# Tuning a minibinder against ribosomal protein eL19

The target is large ribosomal subunit protein eL19 from the TACK group.

Target sequence: MNLRSKKELVARTLGVGVSRIKLMPEAAERISDAITRDEIRSLVKEKAIIVLQKRGVSRARVKKDKRSGPGSRKGSKGARQGKKEVWVKKVRALRRHLKYLLEHGIISKENYKKLYRWVKGGQIRTIKRLDEVAKELGRRGE

Starting binder: EENLYEVFMQALINNGLSEDEAFDLMDEIHDVMEDVDPDDEQELFDRFYALLMEAGVSEDDSIDLSIEMIAFFHELIEMAAEDAQ

Structure prediction before any mutation:
Amino acid sequence: MNLRSKKELVARTLGVGVSRIKLMPEAAERISDAITRDEIRSLVKEKAIIVLQKRGVSRARVKKDKRSGPGSRKGSKGARQGKKEVWVKKVRALRRHLKYLLEHGIISKENYKKLYRWVKGGQIRTIKRLDEVAKELGRRGE
Amino acid sequence: EENLYEVFMQALINNGLSEDEAFDLMDEIHDVMEDVDPDDEQELFDRFYALLMEAGVSEDDSIDLSIEMIAFFHELIEMAAEDAQ
């Protein structure tokens, strides 16, 4: 099966246009006539198959589809939306507390950036832990 | 232990961004995570890709990073949900 045929198979399986498919070299070797839908999904997850955005089109401009008004919203949230709301609440609280520490001189600008990266990376997930790490950095940095 | 946030920072720096520019771009990436339904993977991809391309990240890296950032986002929200139980 040649590269063009492999792209067409993947495109049909994923429901996207063939021009949006990029096959990494390792994926090209793995794709055959007998490949299953689940195997194609695994290759996408491994980043061996890439689904490209349409060239030159910003998805923020999808509002030119007038049918996407408020009444066309899905009837339910996605499976992860409730978990996201928990995460957003926690991250905003951590960010507010970290800014408080910086503004009141409790941490340096250098330590603020370090702590900020750990909060955004998910390594610090509670205000108690943030305070503990900030104190540890202060003792070592002083 | 390897932090995915730091992997993204290093990839941005390798694409020519300063550390401060990469830091600011990751903050914009995080803002998208706060705004978009985590199951709307096409919207997440489109938003991340546009930000990365505007910052001068190569097209190949912009595609790869956008996909990885979706997976990272899903990990972050799973950890937060587990902590809340």

All structures and binding outcomes here are computed predictions, with no experiments behind them.

## Mutant 1: M33Y/E34Q/V36P

In the starting binder, our first baseline, M33 and E34 rest against target W87. E34 also touches target V88 and forms salt bridges with R92 and R95, while the backbones of E34 and V36 hydrogen-bond to target K84.

In the prediction, M33Y/E34Q/V36P appears detrimental to binding, so the baseline stays. The pose shifts and Y33 adds contact with K84, but neutral Q34 cannot keep the salt bridges. Their loss may outweigh the new ones that binder D27 and D31 make with R95.

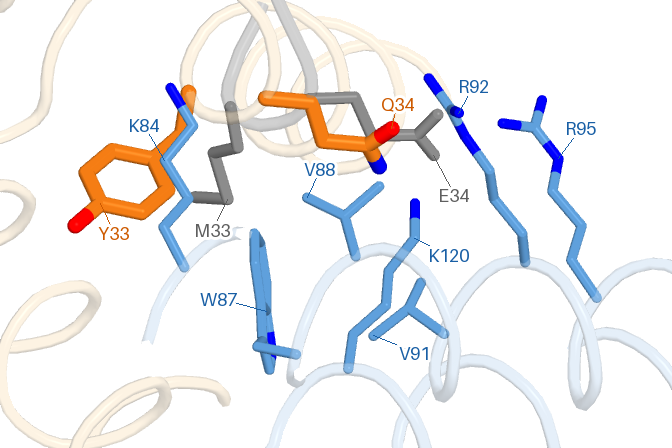
E34Q and M33Y near target K84, W87, R92 and R95, with old side chains gray, new ones orange and target residues blue. Here and below, any dashes link polar atoms that lie close in one sampled model; only those that persist from model to model count as bonds in the text.

## Mutant 2: M33W/D39F

Binder M33 leans on target W87. Loop residue D39 pairs with target R80 and hydrogen-bonds to the backbone of A79 and R80.

If we introduce M33W/D39F, we see much looser predicted binding, with no reliable pose. Phenylalanine can make none of aspartate's polar bonds, and tryptophan may crowd W87. Either could be responsible.

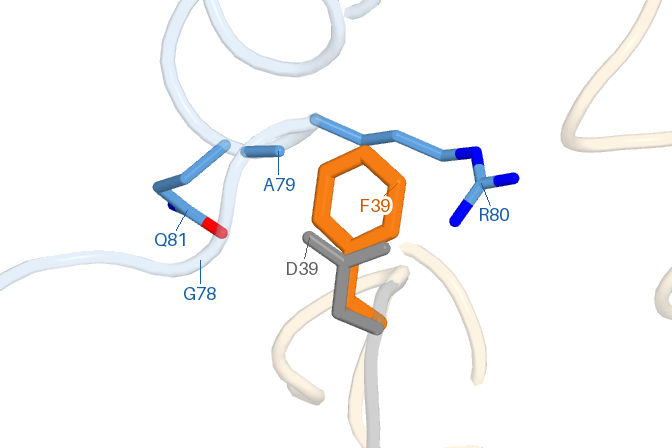
D39F overlaid on the baseline pose, beside target G78, A79, R80 and Q81.

## Mutant 3: H30F/P38D/F72W

Binder H30 lies against target W87 and K120, hydrogen-bonding to the latter's backbone. P38 touches target R80, Q81 and K84, and F72 touches G121.

With H30F/P38D/F72W in place, predicted binding stays level, and the baseline is unchanged. F30 keeps both neighbors without the hydrogen bond, while D38 and W72 only graze the target in a shifted pose. Gains and losses may be cancelling.

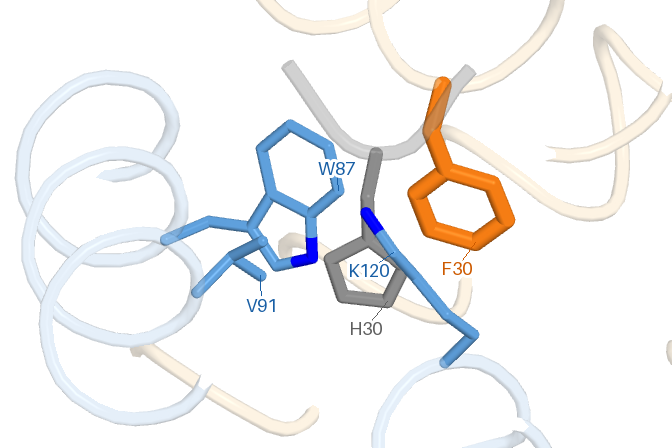
H30F with target W87, V91 and K120.

## Mutant 4: E28R/H30F/A50G

H30, next to target W87 and K120, changes again. It is joined by binder E28 and A50, neither of which has a steady target contact.

For E28R/H30F/A50G, the predicted result is a gain in binding, and this becomes the baseline. Only F30 touches the target, and its nonpolar ring plausibly suits the tryptophan and the lysine's hydrocarbon stem. But H30F brought no net gain in mutant 3, and the other two mutations could act indirectly.

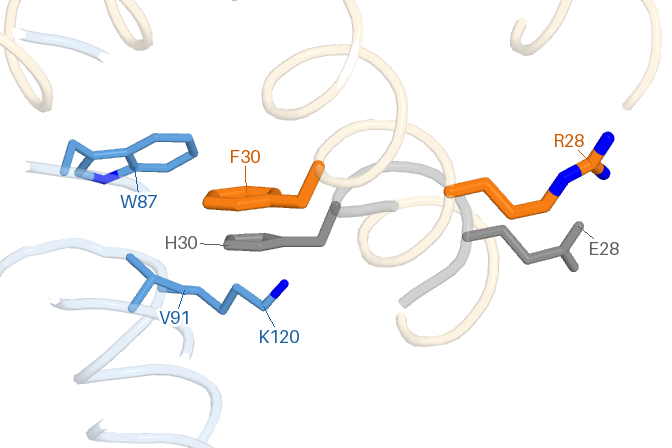
H30F and E28R, shown with target W87, V91 and K120.

## Mutant 5: Q42M/F45Y

Both positions lie in the binder's third helix. In the current baseline, Q42 brushes target G15 and F45 rests on V16.

Q42M/F45Y appears inconsequential for predicted binding and is not kept. The pose moves, and neither new side chain finds a steady partner, suggesting that the old contacts contribute little.

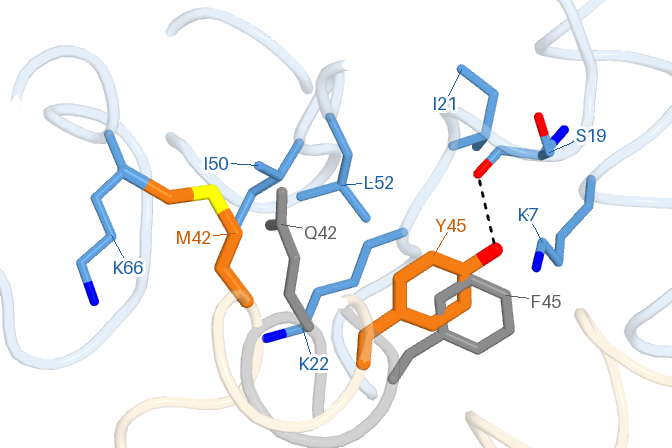
Q42M and F45Y, with target residues including K22, I50 and L52.

## Mutant 6: E6Y/E19I

Binder E6 and E19, on the first and second helices, both form salt bridges with target R117.

Introducing E6Y/E19I gives looser modelled binding, so we set it aside. In a shifted pose, Y6 touches R117 and hydrogen-bonds to target W118, while I19 hardly reaches R117. The new contacts probably cannot repay the loss of both of the arginine's acidic partners.

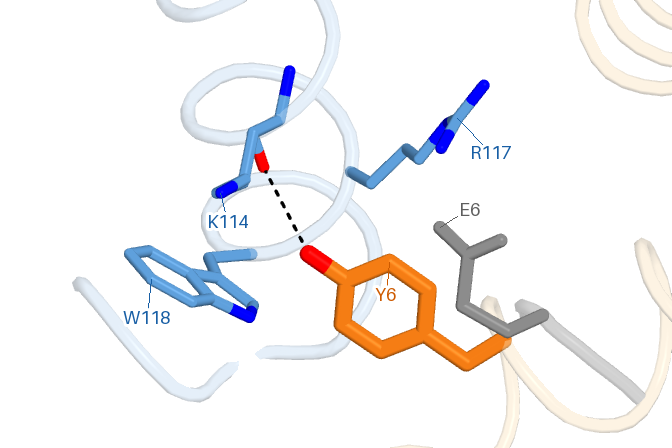
E6Y beside target K114, R117 and W118.

## Mutant 7: N3D/F23Y

N3, near the binder's N-terminus, touches target Q123. F23, in the second helix, sits against target Y116 and R117.

With N3D/F23Y in place, predicted binding rises, and both mutations carry forward. D3 stays on Q123, while Y23 contacts K113 and R117. As the pose adjusts, binder Y5 gains a hydrogen bond to target K120, though D27 loses one to Y116. An extra negative charge and a more polar ring may both suit this basic surface.

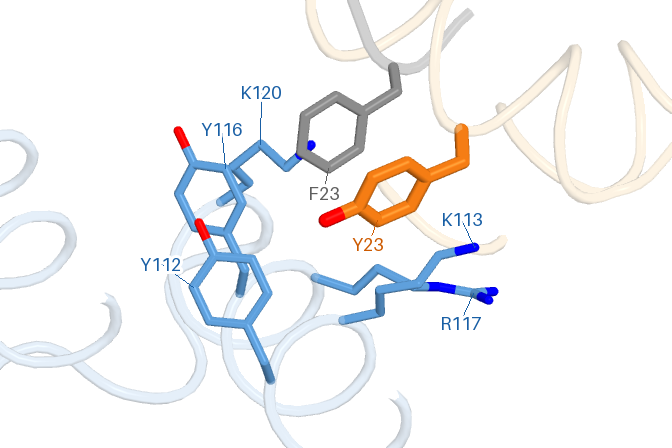
F23Y among target K113, Y116, R117 and K120.

## Mutant 8: Q42Y/I77Y/A84W

Binder Q42 now touches target K54, and A84 skims V86. I77, in the fourth helix, nestles among target R80, K83, K84 and W87.

For Q42Y/I77Y/A84W, the computed result is a large loss in binding relative to the baseline. No dependable pose emerges. Tyrosine may fit poorly in the enclosed site of I77, although three large rings arrive together and any could interfere.

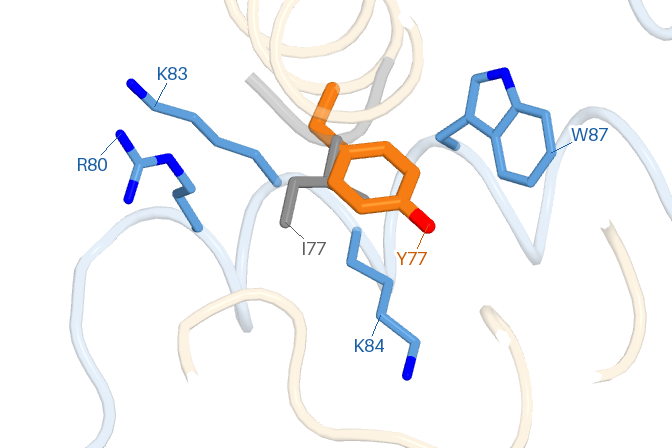
I77Y with target R80, K83, K84 and W87.

## Mutant 9: E2Y/D3N/E68Q

Binder E2 has no steady partner, D3 touches target Q123, and E68 contacts target R41.

E2Y/D3N/E68Q appears detrimental to predicted binding and is dropped. The backbone of Y2 hydrogen-bonds to Q123 and N3 stays beside it, but Q68 loses contact. The pose shifts, costing binder Y5 its hydrogen bond to K120 and its contact with G121. Removing three negative charges may weaken attraction to this positively charged target.

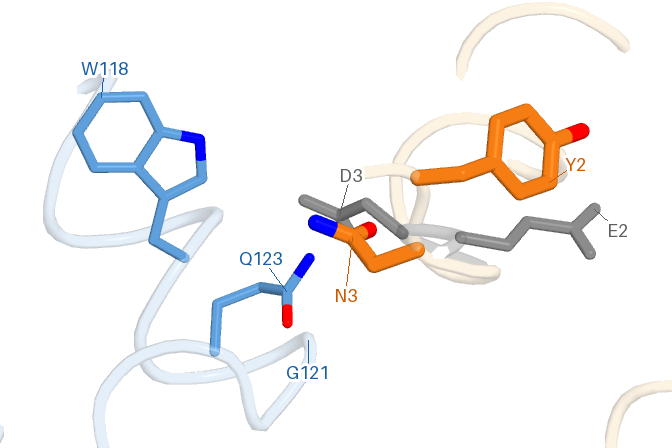
D3N and E2Y near target W118, G121 and Q123, with the old binder overlaid on the new pose.

## Mutant 10: Y5E/E6Q/D83F

Binder Y5 lies across target R117, K120 and G121. E6 forms a salt bridge with R117, and D83, near the binder's other end, pairs with target K90 and R125.

If we introduce Y5E/E6Q/D83F, predicted binding is far looser, and the binder has no convincing placement. Losing an aromatic contact and salt bridges at two separate sites is probably too much, even with a new acid at position 5.

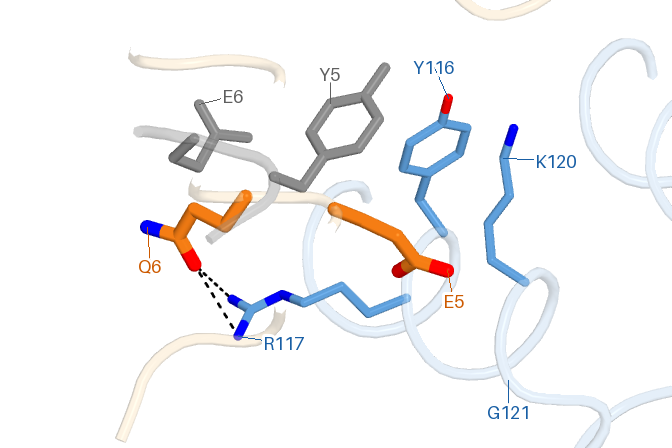
Y5E and E6Q beside target Y116, R117, K120 and G121.

## Mutant 11: D3N/P38Q/Q42T

Binder D3 touches target Q123, P38 rests against R80, Q81 and K84, and Q42 meets K54.

With D3N/P38Q/Q42T in place, modelled binding falls sharply. N3 hydrogen-bonds to Q123 and Q38 to the backbone of R80, while T42 makes only glancing contacts. The pose moves, binder D20 loses its salt bridge with target K113, and Y5 again loses its bond to K120. Those losses may matter more than the added hydrogen bonds. Proline's packing alone is an unlikely explanation, since mutant 3 tolerates P38D.

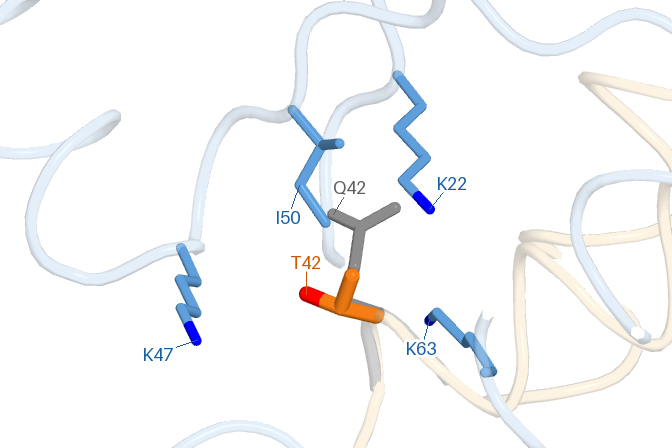
Q42T with target K22, K47, I50 and K63, with the old binder overlaid on the new pose.

## Mutant 12: E6R/M33R/I77A

Binder E6 pairs with target R117, M33 touches W87, and I77 sits among R80, K83, K84 and W87.

For E6R/M33R/I77A, the predicted result is a steep loss in binding, with no trustworthy pose. The two arginines face an already positive surface and are likely repelled, while alanine would leave much of the isoleucine's space empty.

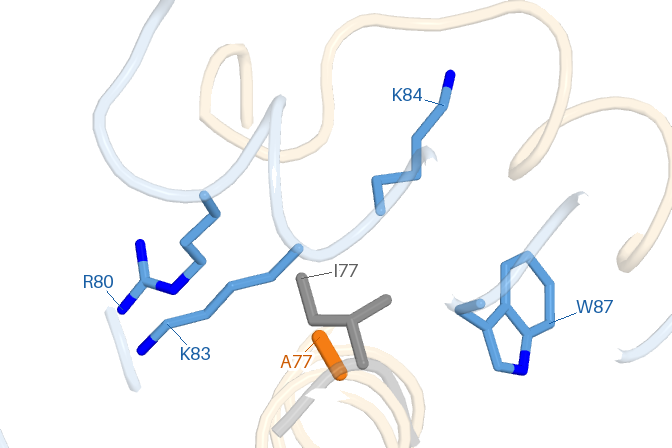
I77A overlaid on the baseline pose, among target R80, K83, K84 and W87.

## Mutant 13: D37L/D40E/M79L

In the binder's loop, D37 lightly touches target G78, Q81 and K84, and D40 has no steady contact. In the fourth helix, M79 grazes target G122 and R125.

D37L/D40E/M79L appears detrimental to binding in the model and is not kept. L37 settles against Q81, E40 remains free, and L79 only brushes R125. In the shifted pose, binder D39 loses its hydrogen bonds to the backbone of target A79 and R80, so a disturbed loop may be the cause.

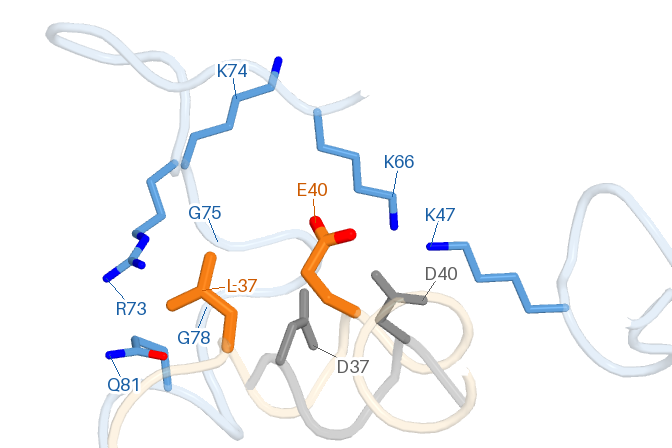
D37L and D40E, with target residues including K74, G78 and Q81.

## Mutant 14: Y23E/D39Y/A81I

Binder Y23 contacts target K113 and R117, D39 holds R80 through a salt bridge and hydrogen bonding, and A81 sits against K83.

Introducing Y23E/D39Y/A81I gives much looser predicted binding and leaves the pose uncertain. As in mutant 2, an aromatic replaces D39, suggesting that this site favors a small acid. Losing the ring at position 23 or adding bulk at 81 could also contribute.

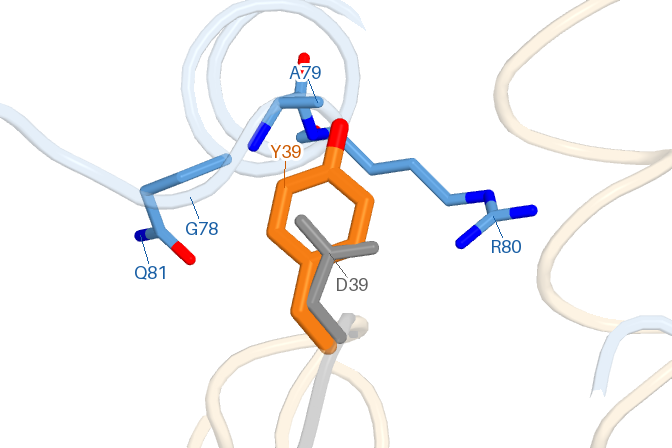
D39Y overlaid on the baseline pose, next to target G78, A79, R80 and Q81.

## Mutant 15: E1P/E2P/M79I

The binder's first two glutamates have no steady target contacts, and M79 only skims target G122 and R125.

With E1P/E2P/M79I in place, predicted binding rises, giving a new baseline. I79 now sits against R125, perhaps because its branched shape suits the arginine's stem. The prolines find no steady partners but might stiffen the terminus, so the credit cannot be assigned to one mutation.

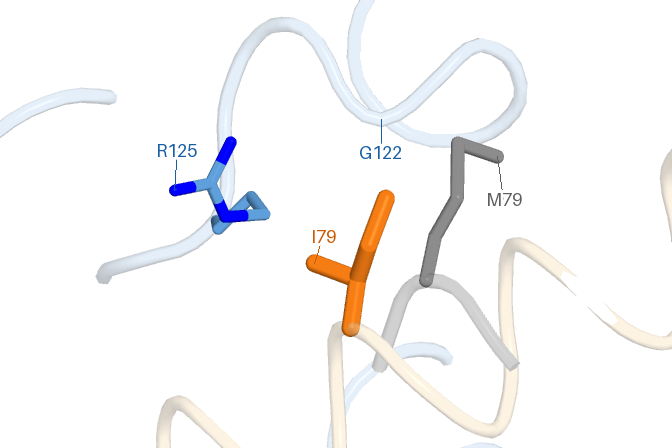
M79I beside target G122 and R125.

## Mutant 16: F30M/I79M

Binder F30 rests against target W87 and K120, and I79 against R125.

For F30M/I79M, the computed result is a large loss in binding, and the baseline stands. Both methionines keep the same neighbors, though the pose shifts and the backbone of binder M33 loses a hydrogen bond to target K84. The contacts hardly explain so large a drop. Flexible methionine may fit less snugly than a ring or a branched side chain.

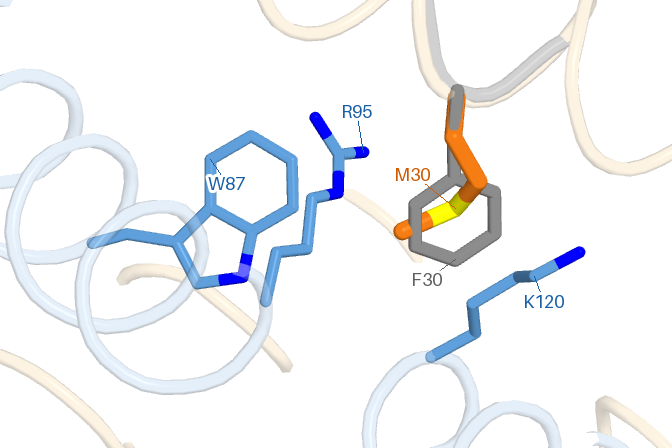
F30M near target W87, R95 and K120, with the old binder overlaid on the new pose.

## Mutant 17: D3L/D20F

Binder D3 touches target Q123, and D20 forms a salt bridge with target K113.

D3L/D20F appears strongly detrimental to predicted binding. L3 scarcely reaches Q123, and F20 has no steady contact. The shifted pose also breaks the bonds from binder Y5 to K120 and from E19 to R117. Trading two acids for greasy side chains probably loosens this whole patch.

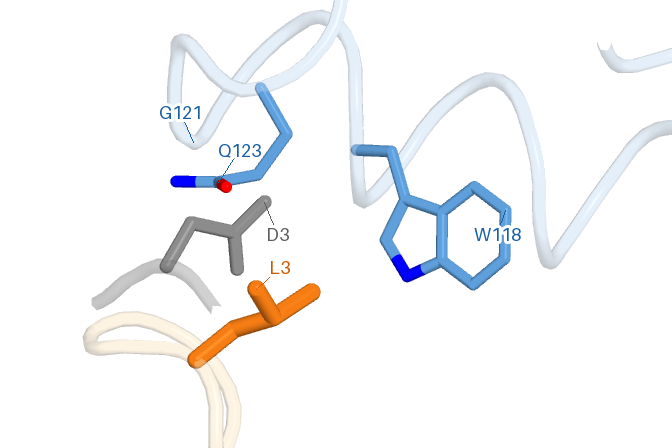
D3L with target W118, G121 and Q123.

## What the predictions favor

The best design is mutant 15, which carries E1P/E2P/N3D/F23Y/E28R/H30F/A50G/M79I relative to the start. It is predicted to bind far better than the starting design, with a confidently modelled interface.

Final binder: PPDLYEVFMQALINNGLSEDEAYDLMDRIFDVMEDVDPDDEQELFDRFYGLLMEAGVSEDDSIDLSIEMIAFFHELIEIAAEDAQ

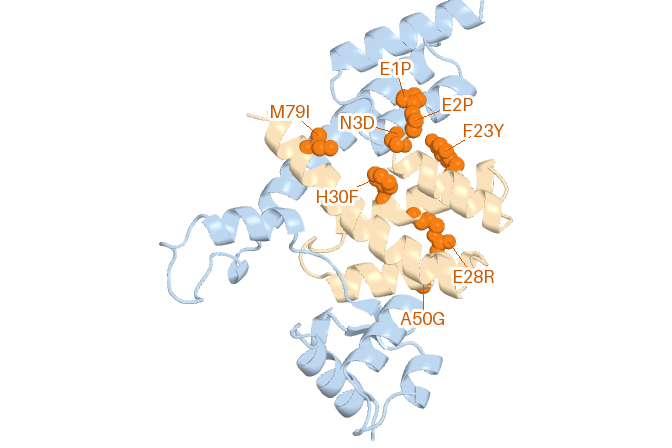
The final complex, with the target pale blue, the binder pale orange and side chains that differ from the start as orange spheres.

Because the mutations come in groups, preferences at single positions are inferences. The predictions favor a nonpolar cluster around target W87, supplied by binder F30, M33, F73, L76, I77 and A80. Nearby, aromatic Y5 and Y23 lie against the target's K113, R117 and K120, and branched I79 meets R125.

Around these contacts, the target's positive charges call for acids. Binder E6 and E19 pair with target R117, D20 with K113, D27 with K120, E34 with R92, D39 with R80, D46 with K22, E78 with K83, and D83 with K90 and R125. Aspartate is also favored at binder position 3, where every mutant that replaces it fares worse and loses the hydrogen bond from Y5 to K120.

The predictions argue against replacing the interface acids with neutral, greasy or positive side chains, resizing I77, putting large residues at 33, or placing methionine at both 30 and 79. A new contact seems to be worth little if it unsettles the packing and charge pairs already there.